Q: What is the target, and where does the nanobody sit?

A: It is small ribosomal subunit protein eS17 from TACK group archaea. The modelled site spans helices and a loop. Every structure and binding effect here is a computer prediction rather than a measurement.

Q: Here is the target: MGKVRIGLVKRTARKLVEMYPDIFTEDFEHNKRIVSQLIETPSKKLRNQIAGYVTRLIRLYKRTGELQYLIEQQHAEEFRAALFQQQQEQPSGQAEQQSQQTQ

And the starting nanobody, numbered sequentially like the target: QVQLQESGGGLVQPGGSLRLSCAASGSISGILLLGWYRQPPGKQREWVATILRDGYTVYADSVKGRFAISRDNAKNTVYLQMNDLKPEDTAVYYCNARDPTSESWGQGTQVTVSS

Predicted complex (target, then binder):
């Protein structure tokens, strides 16, 4: 149980930072509050462990420049998709809701 | 899937205030993360503020203490109150709604802070 939980903690924290790189900080209590909203877990200990690792990842990624890269990658893809849907000067405005995903 | 439309942008002098609104096409009460991003002229889009489903707010350092994000679930609207505006706040401001499975963006509203 404990040894499997360590791997789970690390994988979950990495996923959260990759999905939401812009809202986490170097402040553990701040990150804990956010993690509690983002994951469904019955264990406060597990949530706190995940928040702790999130905090470590944020510190590391800021130091290496990787955090800014994640922010740019994540939102650039989604942002282009949203602008593409609203754009009139391109192919047309007859796009169906989910029919063209420009990835 | 929620559609978002921003409004309230405009031209304002340094030190002034604006309130941006983001109207959603459907219920926002279950949306986990509602936020504002901005794209200054010639620069990459940057995060401004986020409000979580339980009301917890998070701000970029550059706007902390000057901007306030809020959500009105009854009106399906997100607000950004911007006070003490500076020329570097000039940007197109975008509303964003997301959770683990989906993400929606508005079309943007221009804010220009110029003397």

After Arg53→Lys/Arg98→Asn, does it bind more or less avidly?

A: In CDR2, Arg53 grazes target Gln37; in CDR3, Arg98 lies against target Tyr20 and salt-bridges Asp22. More avidly, the prediction suggests, so both changes stay. Lys53 still grazes Gln37, while Asn98 only brushes Tyr20. The salt bridge disappears, as does binder Tyr37's hydrogen bond to Asp22, so the contacts don't explain the gain.

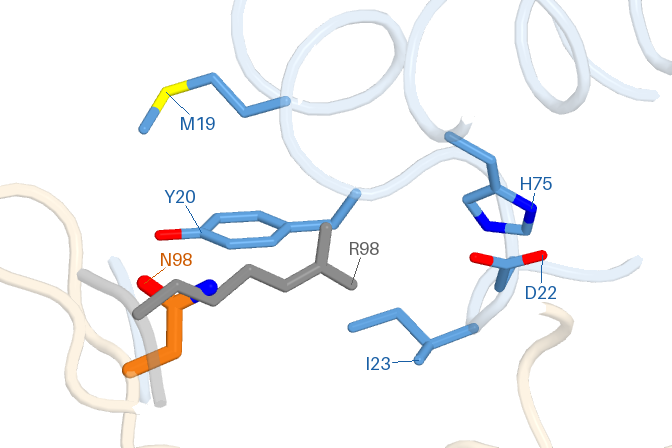
Arg98→Asn near target Tyr20 and Asp22, with the old side chain gray, the new orange and target residues blue. Here and below, any dashes link polar atoms that lie close in one sampled model; a bond that most other predictions lack is treated as absent in the text.

Q: Is Leu33→Tyr/Asp99→Leu beneficial, detrimental or neutral against the best design so far?

A: CDR1's Leu33 nestles against target Tyr20, Ile23 and Leu38; CDR3's Asp99 has a backbone hydrogen bond with Tyr20. Highly detrimental, as modelled. No reliable pose emerges; tyrosine may crowd that hydrophobic patch, though either change could be responsible.

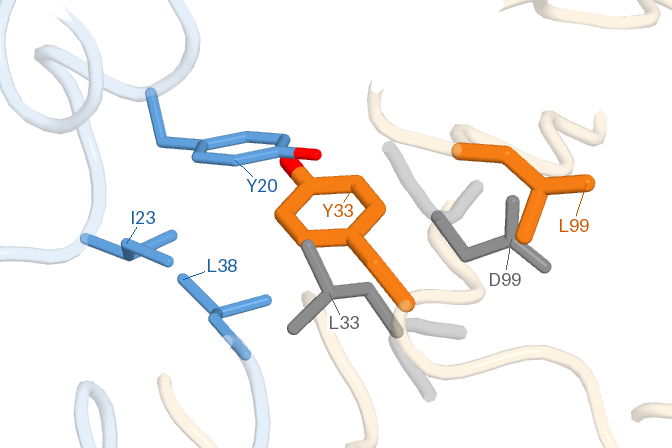
Leu33→Tyr/Asp99→Leu near target Tyr20, Ile23 and Leu38.

Q: Would Tyr56→Met/Asn98→Thr hurt binding?

A: CDR2's Tyr56 hydrogen-bonds to target His30 and rests against Arg33 and Ile34; Asn98 brushes target Tyr20. Yes, it's predicted to hurt badly. Placement becomes uncertain, perhaps because methionine lacks tyrosine's ring and hydroxyl.

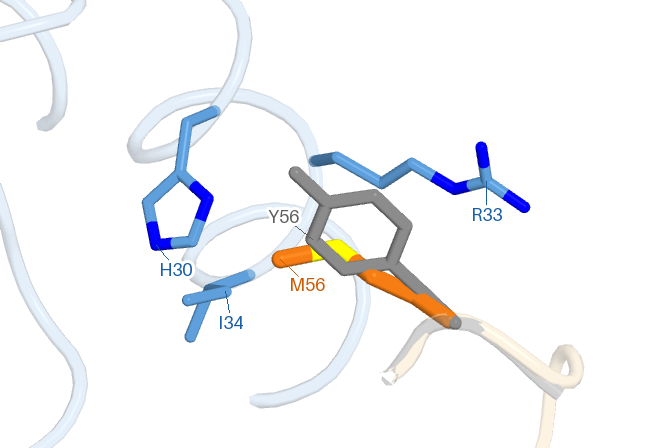
Tyr56→Met, overlaid on the earlier pose, near target His30, Arg33 and Ile34.

Q: Will Leu52→Tyr/Pro100→Lys let the binder engage more strongly?

A: CDR2's Leu52 contacts target Ile34 and Gln37; CDR3's Pro100 skims target Met19, Tyr20 and Leu38. No, far less strongly, by prediction. There is no dependable pose, and tyrosine may be too bulky for leucine's space.

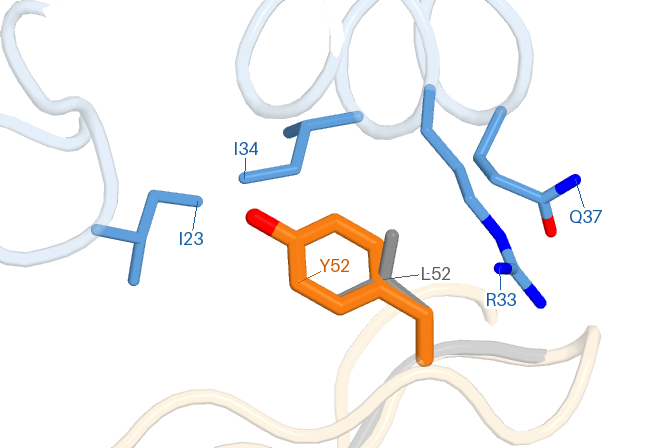
Leu52→Tyr, overlaid on the earlier pose, near target Ile34 and Gln37.

Q: I'm considering ordering Asp99→Ala/Glu103→Arg. Does it bind better or worse?

A: Asp99 has its backbone bond with target Tyr20, and CDR3's Glu103 sits near the like-charged target Glu78. Worse; predicted binding drops. Arg103 salt-bridges Glu78 and hydrogen-bonds to target Met19's backbone, but Ala99 has no stable contact. Losing Asp99 may outweigh the improved charge pairing.

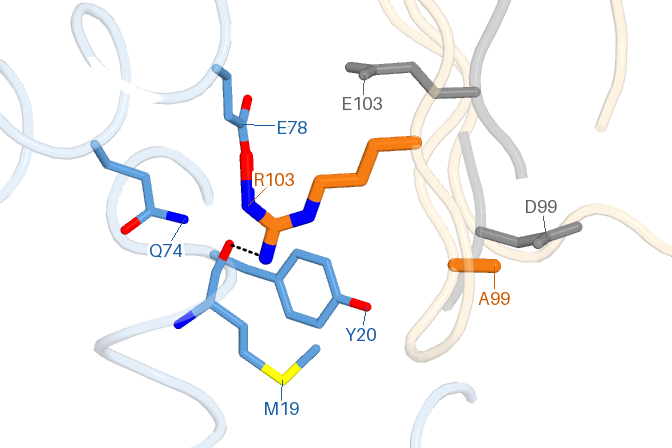
Asp99→Ala/Glu103→Arg near target Met19, Tyr20 and Glu78.

Q: After Leu52→Gln/Asp54→Gln, is binding more or less avid?

A: Leu52 touches target Ile34 and Gln37; CDR2's Asp54 salt-bridges target Arg33 and has a backbone hydrogen bond with Gln37. Much less avid, as computed. The pose shifts: Gln52 bonds to the target backbone at Gln37 and Leu38, and Gln54 merely grazes target Tyr20. The original hydrophobic contact and salt bridge probably help position CDR2.

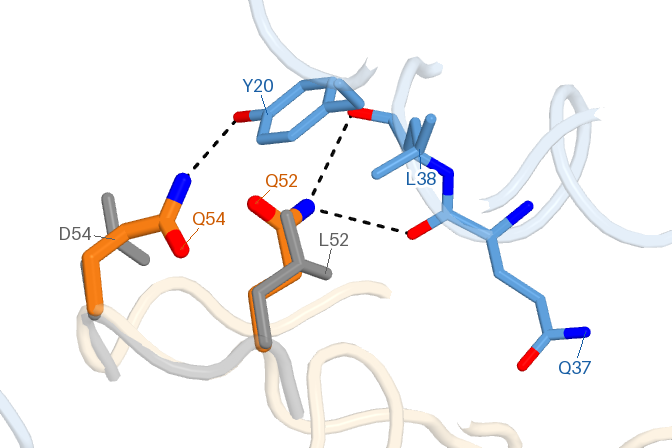
Leu52→Gln/Asp54→Gln near target Tyr20, Gln37 and Leu38, with the old binder overlaid on the new pose.

Q: Which label fits Leu32→Gln/Leu52→Ser: beneficial, detrimental or neutral?

A: CDR1's Leu32 leans on target Leu38, and Leu52 on target Ile34 and Gln37. Strongly detrimental, by prediction. No convincing pose forms, plausibly because polar side chains cover these greasy surfaces poorly.

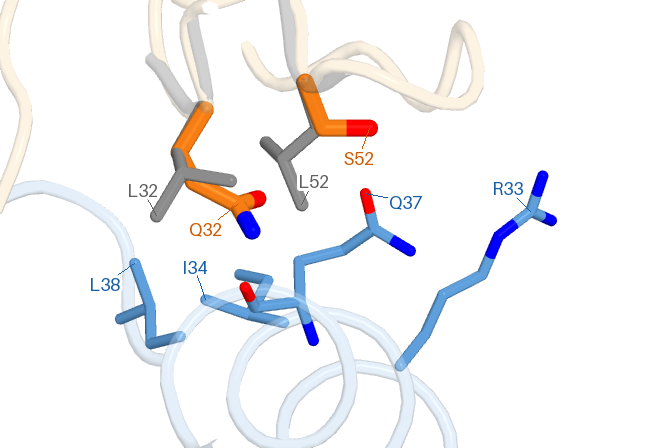
Leu32→Gln/Leu52→Ser, overlaid on the earlier pose, near target Ile34, Gln37 and Leu38.

Q: Would Pro100→Leu/Thr101→Gly hurt how it sticks?

A: Pro100 skims target Met19, Tyr20 and Leu38, while Thr101 has no lasting contact. No, it's predicted to help, and both changes carry forward. Leu100 meets Leu38 and forms a backbone hydrogen bond with Tyr20, Gly101 brushes Met19 and Tyr20, and binder Asn98 now hydrogen-bonds to Tyr20. A freer backbone may let CDR3 settle around that tyrosine.

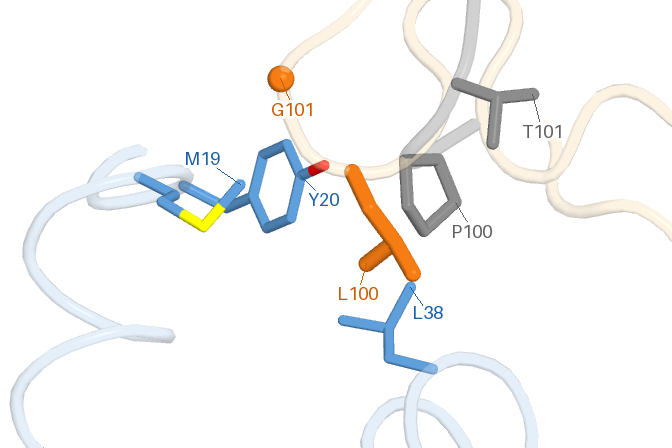
Pro100→Leu/Thr101→Gly near target Met19, Tyr20 and Leu38.

Q: Will Asp54→Glu/Tyr56→Asn strengthen engagement?

A: Asp54 holds target Arg33 and Gln37; Tyr56 covers target His30, Arg33 and Ile34. No, it's expected to be far weaker. The pose is unresolved. Glutamate keeps the charge but may overreach, and asparagine offers less surface than a ring.

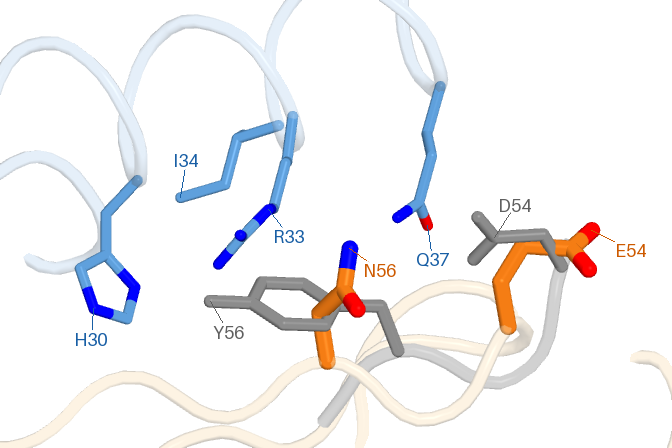
Asp54→Glu/Tyr56→Asn near target His30, Arg33, Ile34 and Gln37.

Q: If I order Leu100→Glu/Gly101→Arg, should I expect better or worse?

A: Leu100 contacts target Tyr20 and Leu38; Gly101 brushes target Met19 and Tyr20. Worse; modelled binding drops sharply. Glu100 scarcely reaches Tyr20 and Leu38, Arg101 finds no steady partner, and binder Asn98 loses Tyr20. Charged side chains seem to disrupt the loop's fit against this largely hydrophobic patch.

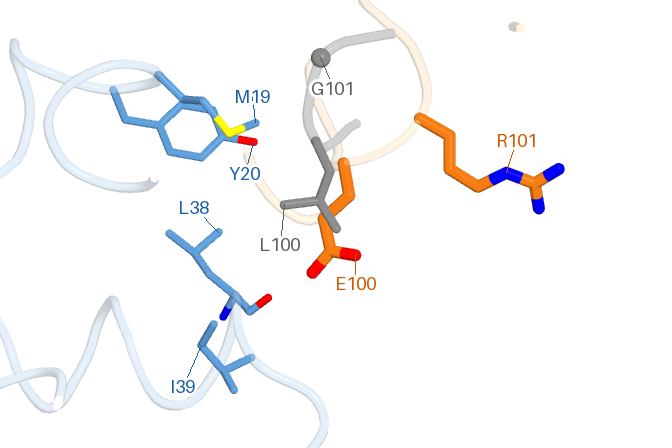
Leu100→Glu/Gly101→Arg near target Met19, Tyr20 and Leu38.

Q: Does Leu32→Tyr/Asp99→Gly bind more or less avidly?

A: Leu32 rests on target Leu38, and Asp99 now only grazes target Tyr20. Less avidly, the model suggests. Tyr32 keeps Leu38 and hydrogen-bonds to target Glu40, but Gly99 has no stable contact and binder Leu100 loses its hold on Tyr20 and Leu38. Asp99 may support the loop's shape.

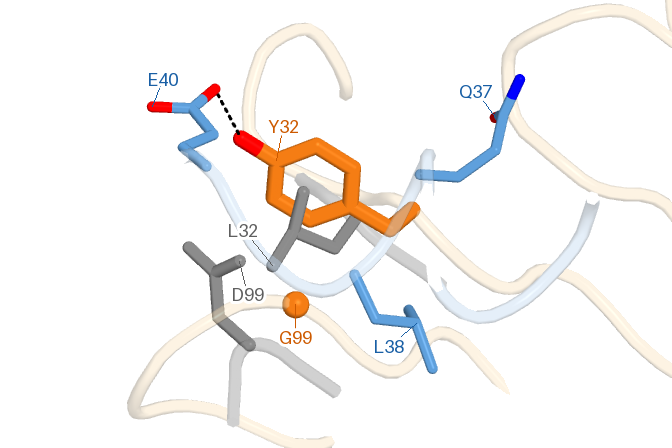
Leu32→Tyr/Asp99→Gly near target Leu38 and Glu40.

Q: Choose a label for Thr50→Leu/Tyr56→His: beneficial, detrimental or neutral.

A: CDR2's Thr50 touches target Ile23; Tyr56 spans target His30, Arg33 and Ile34. Severely detrimental, as computed. No trustworthy pose appears. Leucine may crowd Ile23, or histidine's smaller ring may fall short.

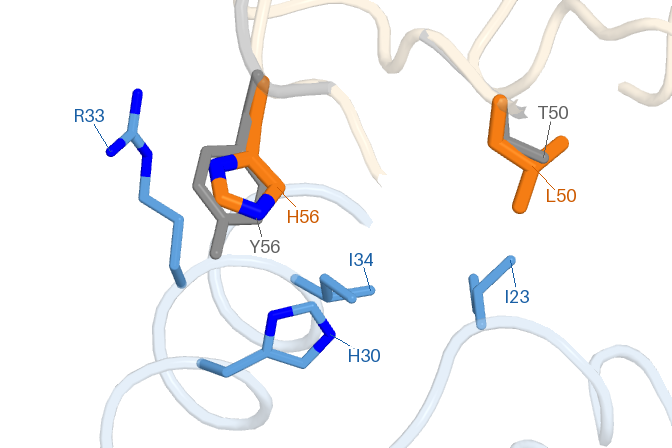
Thr50→Leu/Tyr56→His, overlaid on the earlier pose, near target Ile23, His30 and Ile34.

Q: Would Tyr56→Glu/Val58→Asn hurt?

A: Tyr56 covers that same helical patch, and CDR2's Val58 contacts target Ile23 and His30. Yes, it's predicted to hurt greatly. Placement is unreliable, possibly because both changes remove nonpolar surface.

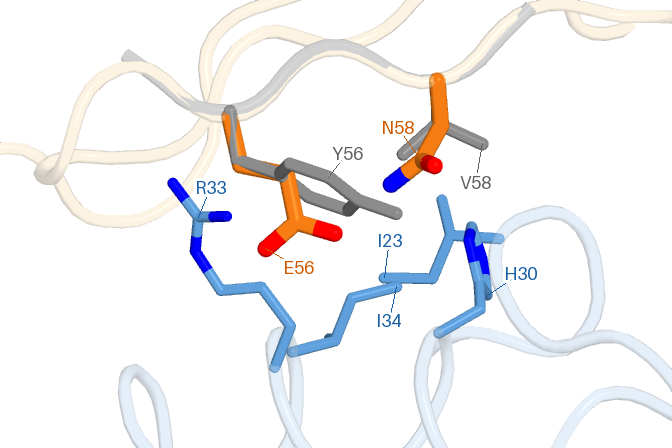
Tyr56→Glu/Val58→Asn, overlaid on the earlier pose, near target Ile23, His30 and Ile34.

Q: Will Gly30→Ser/Glu103→Ser engage the target more strongly?

A: CDR1's Gly30 has no steady contact, and Glu103 faces target Glu78. Yes, more strongly, by prediction, so both are kept. Ser30 still has no steady partner, while Ser103 and binder framework Trp105 hydrogen-bond to Glu78. Relieving charge repulsion is the likely reason, though Ser30 could contribute.

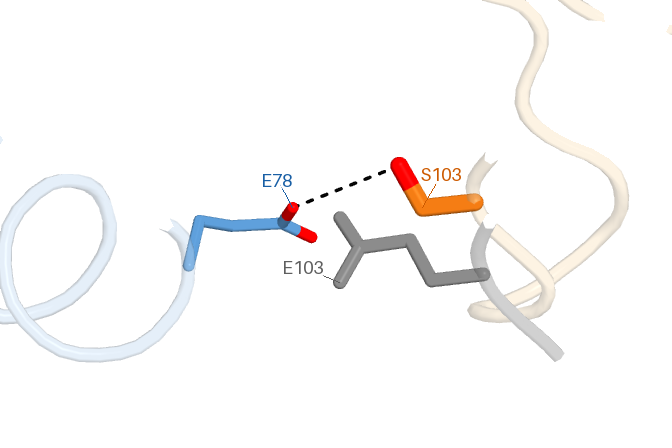
Glu103→Ser near target Glu78.

Q: I'm weighing an order for the Asp54→Trp/Tyr56→Leu variant. Better or worse than the best design so far?

A: Asp54 salt-bridges target Arg33 and hydrogen-bonds to Gln37; Tyr56 hydrogen-bonds to target His30 and lies against Arg33 and Ile34. Far worse; predicted binding drops. The binder cannot be placed with confidence. Bulky, uncharged tryptophan cannot replace the salt bridge, and leucine lacks tyrosine's ring and hydroxyl, so either change may unseat CDR2.

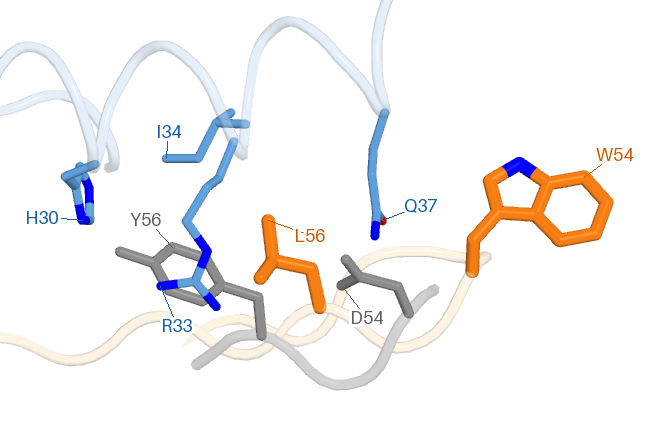
Asp54→Trp/Tyr56→Leu near target His30, Arg33, Ile34 and Gln37.

Q: After Val58→Leu/Asn98→Arg, does the variant bind more or less avidly?

A: Val58 touches target Ile23 and His30; Asn98 hydrogen-bonds to target Tyr20. Much less avidly, the prediction suggests. Arg98 regains its salt bridge with target Asp22, while Leu58 meets target His30 and Ile34, and binder Tyr56 loses Ile34. Leucine may displace Tyr56, or arginine may suit the loop less well.

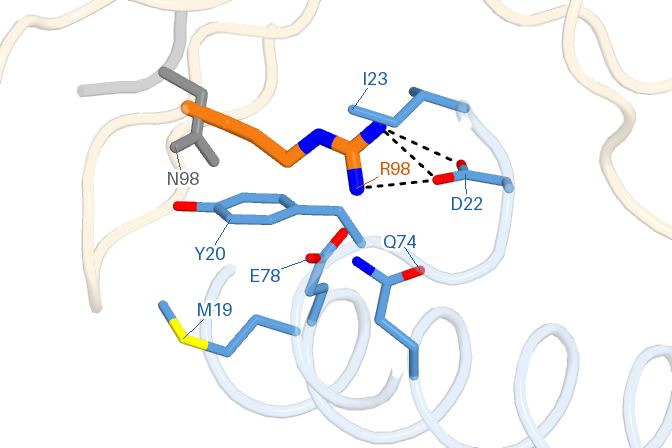
Asn98→Arg near target Tyr20 and Asp22.

Q: Which design is best overall?

A: The one carrying Gly30→Ser/Arg53→Lys/Arg98→Asn/Pro100→Leu/Thr101→Gly/Glu103→Ser, predicted to bind far better than the start, with a confidently modelled interface: QVQLQESGGGLVQPGGSLRLSCAASGSISSILLLGWYRQPPGKQREWVATILKDGYTVYADSVKGRFAISRDNAKNTVYLQMNDLKPEDTAVYYCNANDLGSSSWGQGTQVTVSS

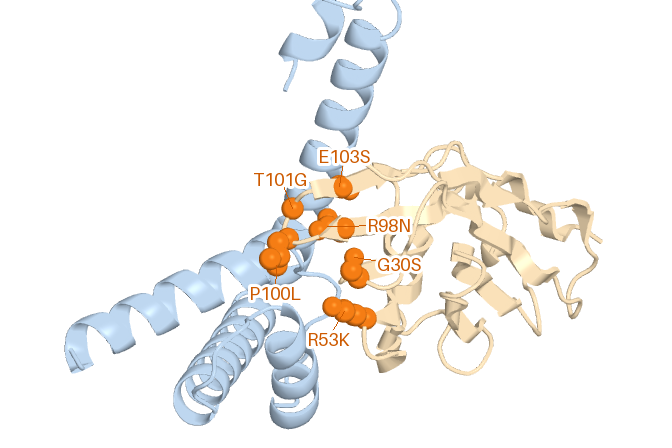
The final complex, with the target pale blue, the binder pale orange and changed side chains as orange spheres.

Q: What does this target want from a binder?

A: The changes come in pairs, so individual roles are inferred. The predictions favor keeping CDR2's contacts: compact Thr50 and Val58 against target Ile23, hydrophobic Leu52 against Ile34, short acidic Asp54 at Arg33 and Gln37, and aromatic Tyr56 at His30. Binder Leu33 covers target Tyr20 and Leu38. From the framework, Trp47 meets target Asp22 and Ile23, while Tyr37 and Arg45 meet His75.

In CDR3, they favor polar Asn98, nonpolar Leu100 and flexible Gly101 hydrogen-bonding with target Tyr20, the latter two through backbone, with Asp99 retained. Small, neutral Ser103 joins Trp105 at target Glu78.

They disfavor replacing binder Leu52, Asp54, Tyr56 or Asp99, charging positions 100 and 101 together, and leaving an acid facing target Glu78. An added salt bridge does not by itself ensure better predicted binding.